Substitutions in an antibody Fv against putative protein P2

The binder, an antibody Fv, covers a patch of helices and adjoining loops on putative protein P2 from Acyrthosiphon pisum secondary endosymbiont phage 1. All structures here are modeled, so every effect on binding is a prediction, not a measurement.

Target: MRIGIFKHLKEMNNWRKTVYKKSPIEIVQALLAQGLTQSEIEANTGIKQPSISRILTGKNKDPRISTMVALEKLYLELATNSFSTSRLNKSKAK

Starting design: VH: QVQLQESGPGLVKPSQTLSLTCSFSGFSLSTLGVGVGWIRQPSGKGLEWLAHIFWDDRKKYNPSLKSRLTISKDTSKNQVSLKITSVTAADTAVYFCARTSGTTPGFDSWGQGTLVTVSS VL: DIQMTQSTSSLSASVGDRVTITCRASQSVNGLLNWYQQKPGKAVKLLIYWTSKLESGVPSRFSGSGSGTDYTLTISSLQQEDFATYFCQQTNDRPYTFGQGTKLEIK

Predicted structure:
């Protein structure tokens, strides 16, 4: 995912305020509220469902930086409407 | 003042296609995170989730019914449609549409429902 | 599919009582559990989302708790307007499944 796909400076500033300030639990909750399941988060990030569950339930309050980066990138893709329908369409077969 | 209203045929014959429309106001399907789902309730029974469409046109279906369901939206008309093919008596139910806001999960606003009876 | 079981189909209580309605999932739903109220002739109403978060406009006498597979809805002081059928719903995995409902009757 490219950070430079922001179409407007206002969108980039809002992304920084939203994603940068979110705790690990808040990022996972935001993804879920926007209609993803934990299995779909796994499919789009590679983070295993047990790891996502530990963040969501508060059992892992300090996930690895790579995990946080992957979750933040997915959130950005949804927030900028750059999340490819090809990813979601491929998972539709399930 | 979010409002949703279902409309449908009332009576459908077996083997035909059931078409339902959800018309809504007070929100837009262009809003980030927003979705509209369909849930049905046969008489005296529990609720069954059928389908869900999101602002980004993601479409999700109950796998047990997926081959018979088609959900679509017309954002400019504030409408969501559901088609169910090859209906049987088992499809007799009250059909609800309901919103998910995208900021909190769950179906936070529901229509009052429309009864569809499948009978010869 | 994740099965949601509300073992009590009907419950009677008096105004002022503390009432607890339970919901059990066939596997962990990781706190992604909602509660709804259904009254005859009215739209279904979201009460609680994600186990314990109160939806806007819902009276504070309603609360939720639980984890893993076991969840409860509590009404701390039952009011006349609370007679209804209550459904739990999990959103951990698709299809989103509902419990069969608990009808609360007020004496």
């Amino acid at each position: 995912m490219r950070i430079g796909i922001f179409k407007h400076l206002k969108e980039m500033n809002n992304w920084r305020k939203t994603v940068y300030k979110k705790s690990p639990i808040e990022i996972v909750q935001a993804l879920l509220a926007q209609g993803l399941t934990q299995s779909e988060i796994e499919a789009n990030t590679g983070i295993k469902q047990p790891s996502i569950s530990r963040i969501l339930t508060g059992k892992n309050k300090d996930p690895r930086i790579s995990t946080m980066v992957a979750l933040e990138k997915l959130y950005l893709e949804l927030a900028t409407n750059s999340f490819s329908t090809s990813r979601l369409n491929k998972s539709k077969a399930k | 003042q979010v409002q949703l209203q279902e409309s449908g045929p009332g009576l459908v014959k077996p083997s035909q296609t059931l078409s339902l429309t959800c018309s809504f106001s007070g929100f837009s399907l262009s809003t980030l995170g927003v979705g509209v789902g369909w849930i049905r309730q046969p008489s005296g029974k529990g609720l069954e989730w059928l389908a869900h469409i999101f602002w980004d046109d993601r479409k999700k279906y109950n796998p047990s019914l997926k081959s018979r369901l088609t959900i679509s939206k017309d954002t400019s008309k504030n409408q969501v449609s559901l088609k169910i093919t090859s209906v049987t008596a088992a499809d007799t139910a009250v059909y609800f549409c309901a919103r998910t806001s995208g900021t909190t999960p769950g179906f936070d606003s529901w229509g009052q429902g429309t009864l569809v009876t499948v009978s010869s | 599919d994740i099965q949601m079981t509300q073992s009590t189909s009907s419950l009677s209580a008096s105004v002022g009582d503390r009432v607890t309605i339970t919901c059990r999932a066939s596997q962990s739903v990781n706190g992604l559990l909602n509660w709804y109220q259904q009254k005859p002739g009215k739209a279904v109403k979201l009460l609680i989302y994600w186990t314990s978060k109160l939806e806007s406009g819902v009276p504070s006498r309603f609360s939720g708790s639980g984890s893993g597979t076991d969840y409860t809805l509590t009404i701390s002081s039952l009011q006349q307007e609370d007679f209804a059928t209550y459904f739990c719903q999990q959103t951990n995995d698709r299809p989103y499944t509902f419990g069969q409902g608990t009808k609360l009757e007020i004496k």

Numbering is sequential along each chain. HC and LC mark the binder's heavy and light chains; unprefixed residues belong to the target. Each trial modifies the incumbent, the best design so far, and is compared with it.

Trial 1 tests HC K60R + LC N30Y + LC K53L + LC D93Y. HC K60 forms a salt bridge with E40, while the others only graze the target. Predicted binding is weaker. HC R60 keeps the bridge and adds hydrogen bonds to N89 and the L88 backbone, and LC Y30 rests against S53, so the contacts do not explain the loss.

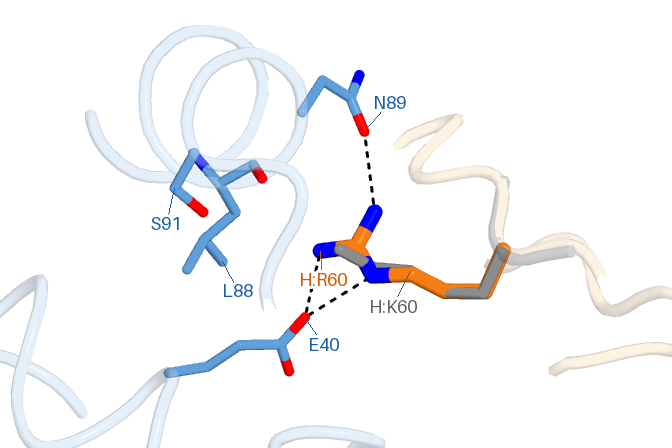
HC K60R near target E40, L88 and N89, with the old side chain gray, the new one orange and target residues blue. Each close-up shows one of several predicted models, with close polar atoms joined by dashes; the text goes by what most predictions agree on, which may be fewer bonds.

Trial 2 combines HC K59T + HC D108S + LC N30S + LC R94E. Only LC R94 is firmly engaged, touching T37, pairing with E40 and hydrogen-bonding to the G35 backbone. Predicted binding is essentially unchanged. LC E94 pairs with K92 but lies near the similarly charged E40; new hydrogen bonds from LC S30 to Q38 and S53 may offset that repulsion.

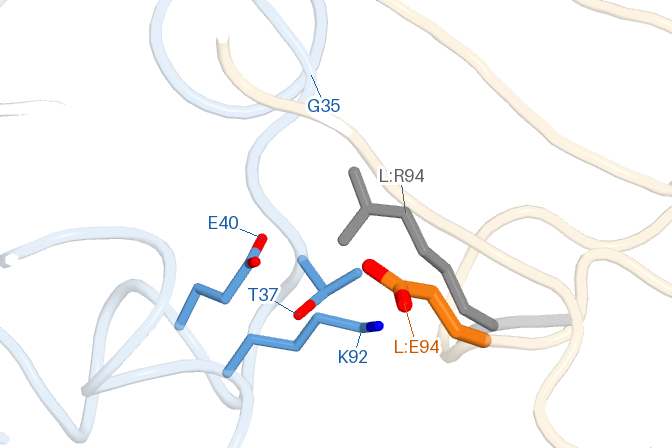
LC R94E near target G35, T37, E40 and K92.

Trial 3 makes HC L32F + LC N30D. The leucine contacts A79, and the asparagine brushes Q38, S53, L56 and T57. Predicted binding is stronger, and this design becomes the incumbent. HC F32 spans Q34, Y75, L78 and A79, while LC D30 hydrogen-bonds to Q38 and S53 and meets T57. Broader nonpolar packing, a good hydrogen-bond acceptor, or both could be responsible.

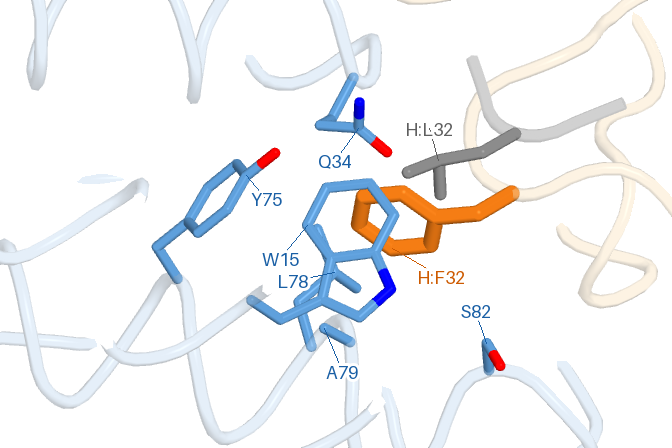
HC L32F near target Q34, Y75, L78 and A79.

Trial 4 introduces HC W55V + HC K60S + HC G102W, whose original residues respectively touch L78, pair with E40 and make a backbone hydrogen bond to Q34. The set is expected to hurt. All three interactions disappear, which probably outweighs hydrogen bonds gained elsewhere.

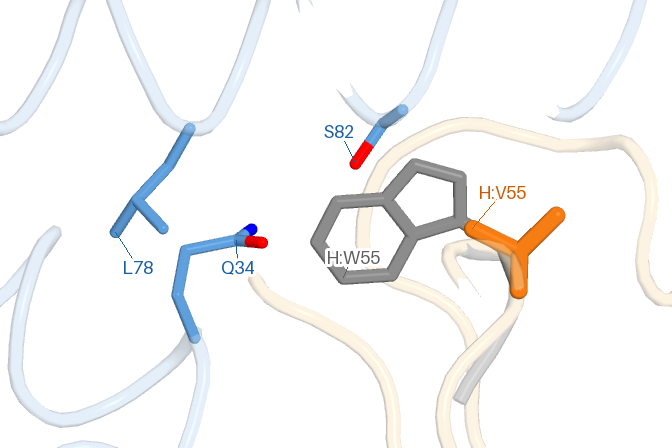
HC W55V near target Q34, L78 and S82.

Trial 5 tests LC R94K alone, replacing an arginine that contacts target G35, T37, E40 and K94. The prediction hardly moves. The lysine retains only a glancing contact with target K94, suggesting that the arginine's salt bridge is dispensable.

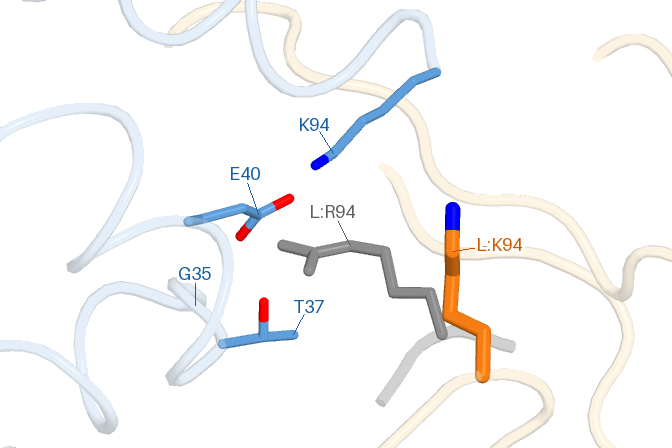
LC R94K near target G35, T37, E40 and K94.

Trial 6 applies HC F32Y + HC F54H + LC W50Y + LC N92H. In order, the old residues contact the patch around L78, then G35, Q29 and Q38. Predicted binding weakens. The tyrosines add hydrogen bonds to Q34 and the Q29 backbone, but HC Y32 loses Y75, HC H54 loosens from G35 and LC H92 lacks the Q38 bond. These losses may dominate.

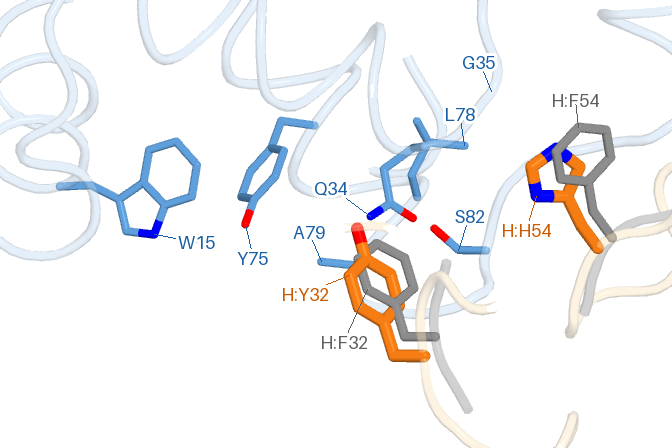
HC F32Y + HC F54H near target Q34, G35, Y75 and L78.

Trial 7 makes HC F32S, replacing the ring that lies across Q34, Y75, L78 and A79. It is expected to help slightly and is carried forward. The serine hydrogen-bonds to Q34, so a small polar contact can apparently stand in for broad packing here.

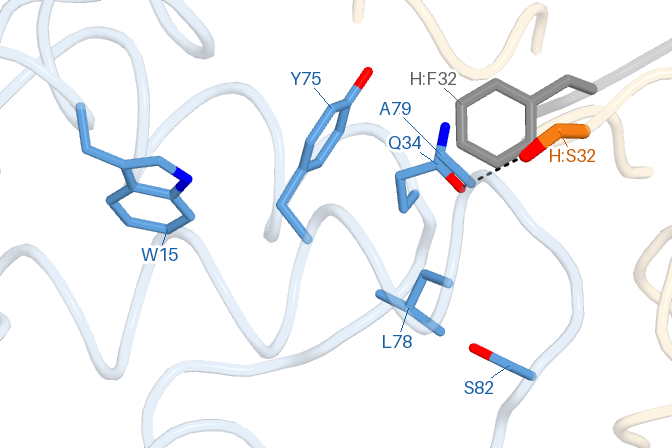
HC F32S near target Q34, Y75, L78 and A79.

Trial 8 pairs LC L32A + LC R94Y. The leucine sits against target L32 and L56, and the arginine engages G35, T37 and E40. Predicted binding stays level, and the incumbent stands. The alanine loses contact; the tyrosine gives up E40 but keeps the G35 backbone bond and covers G35 and T37. Gains and losses may cancel.

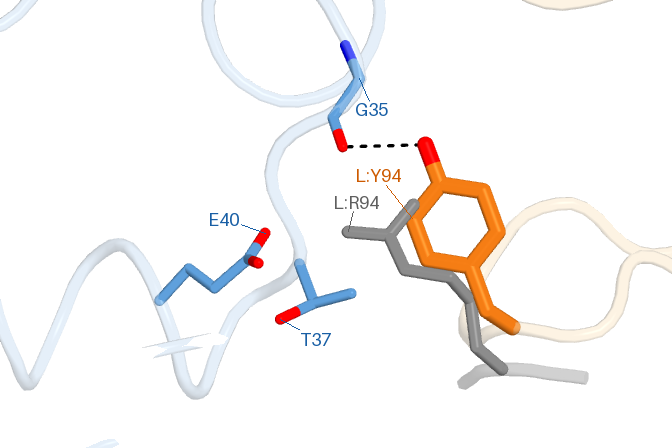
LC R94Y near target G35, T37 and E40.

Trial 9 tests HC K59E + LC N92V. The lysine has no steady partner, whereas the asparagine hydrogen-bonds to Q38. The predicted effect is neutral. HC E59 reaches K92 and LC V92 forfeits the Q38 bond, which therefore seems modest in value or compensated.

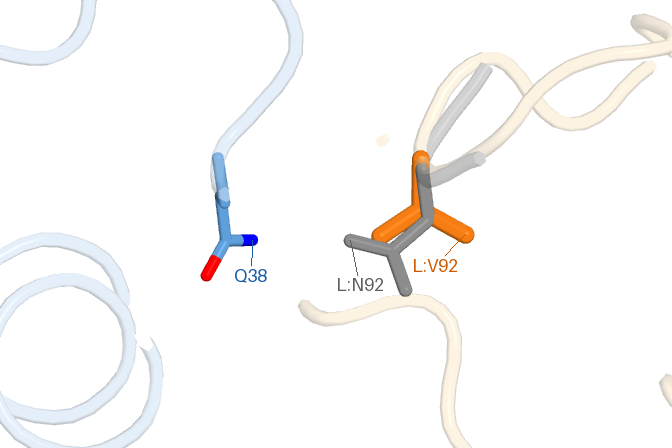
LC N92V near target Q38.

Trial 10 introduces HC R58W + LC L32V. The arginine hydrogen-bonds to the Q34 backbone, and the leucine contacts target L32 and L56. Predicted binding is slightly weaker. The tryptophan lies over G35, L36 and E40, the shorter valine scarcely reaches its partners, and the binder shifts on the target. Accommodating the bulky ring or losing the backbone bond may carry a cost.

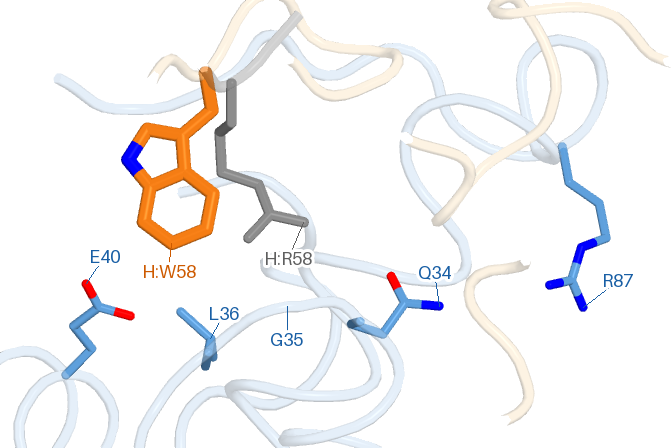
HC R58W near target Q34, G35, L36 and E40.

Trial 11 makes HC S101D at a position without lasting target contact. Predicted binding is about the same. The aspartate also finds no partner, which probably explains why its charge matters little.

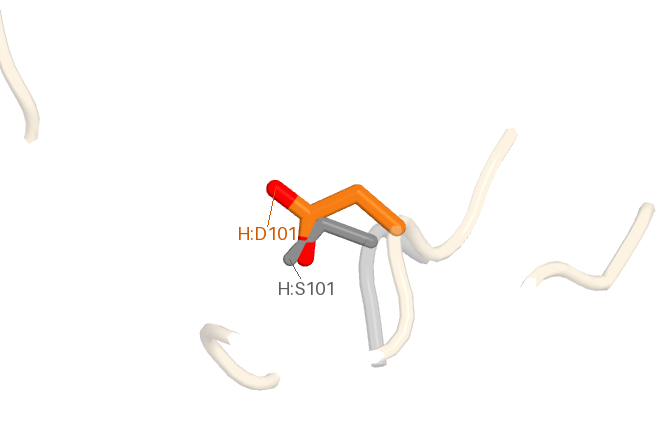
HC S101D, with no target residue close enough to draw.

Trial 12 tests HC T104S, where the threonine skims A33. No appreciable change is predicted. Serine skims A33 too, so the missing methyl group appears unimportant.

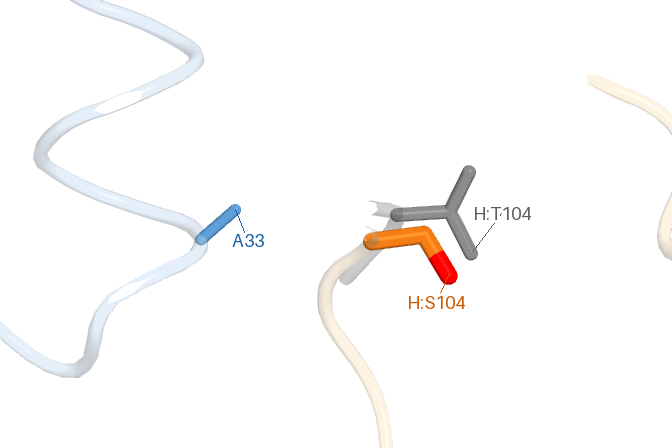
HC T104S near target A33.

Trial 13 combines HC K59T + HC T104N + LC D30N + LC R94Y. The HC residues make little or no contact, LC D30 bonds to Q38 and S53 and touches T57, and LC R94 engages G35, T37 and E40. The combination is expected to hurt. LC N30 keeps only S53, and LC Y94 lacks the E40 bridge. Since trial 8 tolerates that tyrosine, the lost aspartate is a likelier cause, though it is not isolated.

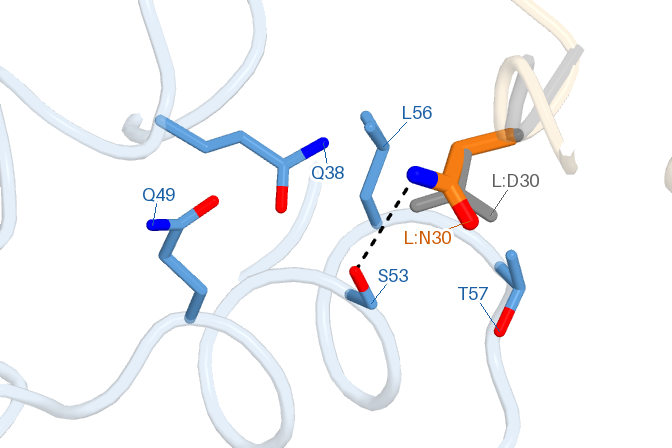
LC D30N near target Q38, S53 and T57.

Trial 14 applies HC T103E + HC T104S + HC G106A + LC G31L. Both threonines graze A33, and neither glycine has a steady contact. Predicted binding is slightly stronger, and all four substitutions enter the incumbent. LC L31 now lightly touches L56 and T57, possibly adding some packing, but the contacts offer little further explanation.

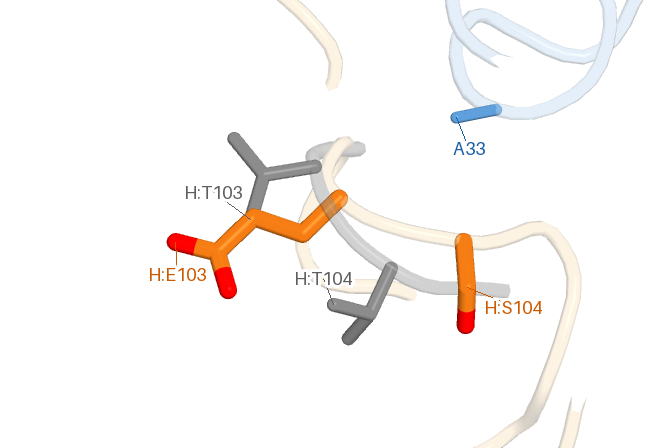
HC T103E + HC T104S near target A33.

Trial 15 makes LC D30N + LC L31G + LC R94Y. The aspartate holds Q38, S53 and T57, the leucine brushes L56 and T57, and the arginine meets G35, T37 and E40. Predicted binding is much weaker. LC N30 again keeps only S53, LC G31 loses contact, and LC Y94 retains G35 and T37. Loosening two neighbors from the surface around T57 plausibly compounds the damage.

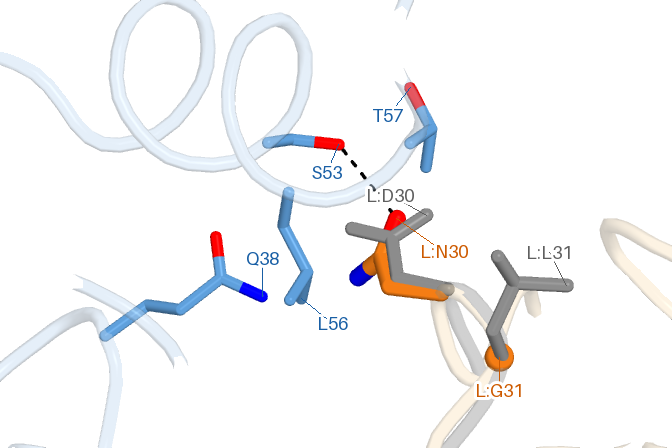
LC D30N + LC L31G near target Q38, S53, L56 and T57.

Trial 16 pairs HC S32F + HC K60R. In this incumbent the serine only grazes Q34, L78 and A79, and the lysine pairs with E40. The pair is expected to help slightly and is retained. HC F32 regains its broad patch, including Y75, and HC R60 preserves the salt bridge. The serine no longer has its Q34 bond from trial 7, which may favor the ring, although the arginine could also contribute.

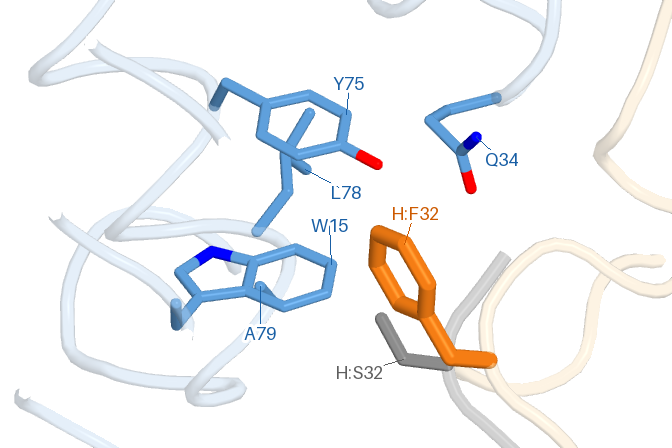
HC S32F near target Q34, Y75, L78 and A79.

Trial 17 tests LC L32V + LC R94Y + LC Y96R. The leucine contacts target L32 and L56, the arginine bonds to G35 and E40, and the tyrosine skims G35. Predicted binding is stronger, and the set is adopted. LC Y94 keeps the G35 backbone bond and covers G35 and T37, while LC V32 and LC R96 make only light contact. HC R60 gains its own G35 backbone bond. Because earlier sets containing LC R94Y bring no gain, any benefit from it probably depends on the surrounding residues.

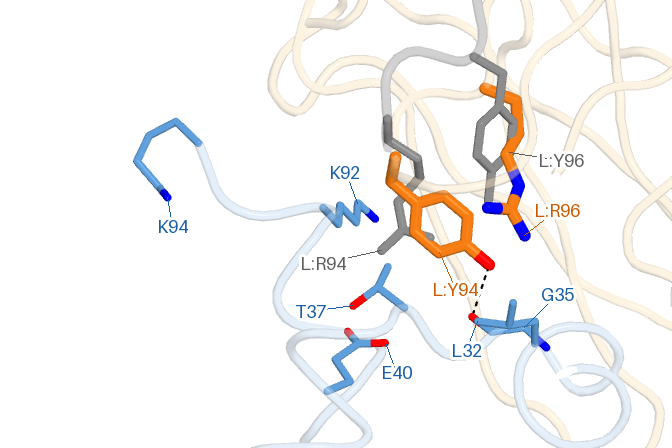
LC R94Y + LC Y96R near target G35, T37 and E40.

The design from trial 17 is the best overall, with much stronger predicted binding than the start and a confidently modeled interface. It carries HC L32F + HC K60R + HC T103E + HC T104S + HC G106A and LC N30D + LC G31L + LC L32V + LC R94Y + LC Y96R.

Final design: VH: QVQLQESGPGLVKPSQTLSLTCSFSGFSLSTFGVGVGWIRQPSGKGLEWLAHIFWDDRKRYNPSLKSRLTISKDTSKNQVSLKITSVTAADTAVYFCARTSGESPAFDSWGQGTLVTVSS VL: DIQMTQSTSSLSASVGDRVTITCRASQSVDLVLNWYQQKPGKAVKLLIYWTSKLESGVPSRFSGSGSGTDYTLTISSLQQEDFATYFCQQTNDYPRTFGQGTKLEIK

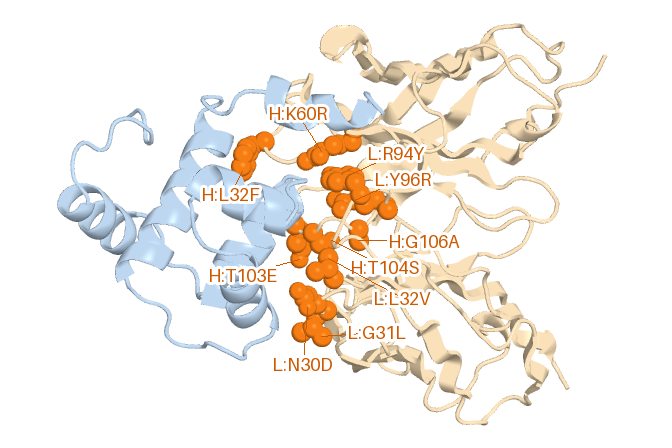
The final complex, with the target pale blue, the binder pale orange and side chains that differ from the start as orange spheres.

The predictions favor a binder that surrounds the target's G35 loop and holds the nearby helices. At the loop, they favor HC F54 against G35, HC R58 bonding to the Q34 backbone, a positive side chain at HC 60 for E40 and, in the final setting, LC Y94 over G35 and T37. On the helices, they favor aspartate at LC 30 for Q38 and S53, supported by LC L31 on T57, LC N92 on Q38 and LC W50 on target Q29 and L32. HC 32 suits either phenylalanine across Y75, L78 and A79 or a serine able to bond to Q34.

Most of these preferences come from combined substitutions and remain inferences. On that basis, the predictions argue against returning LC 30 to asparagine, placing tryptophan at HC 58, or giving up several established contacts at once. Single changes at HC 101 and HC 104, which hardly reach the target, are expected to offer little.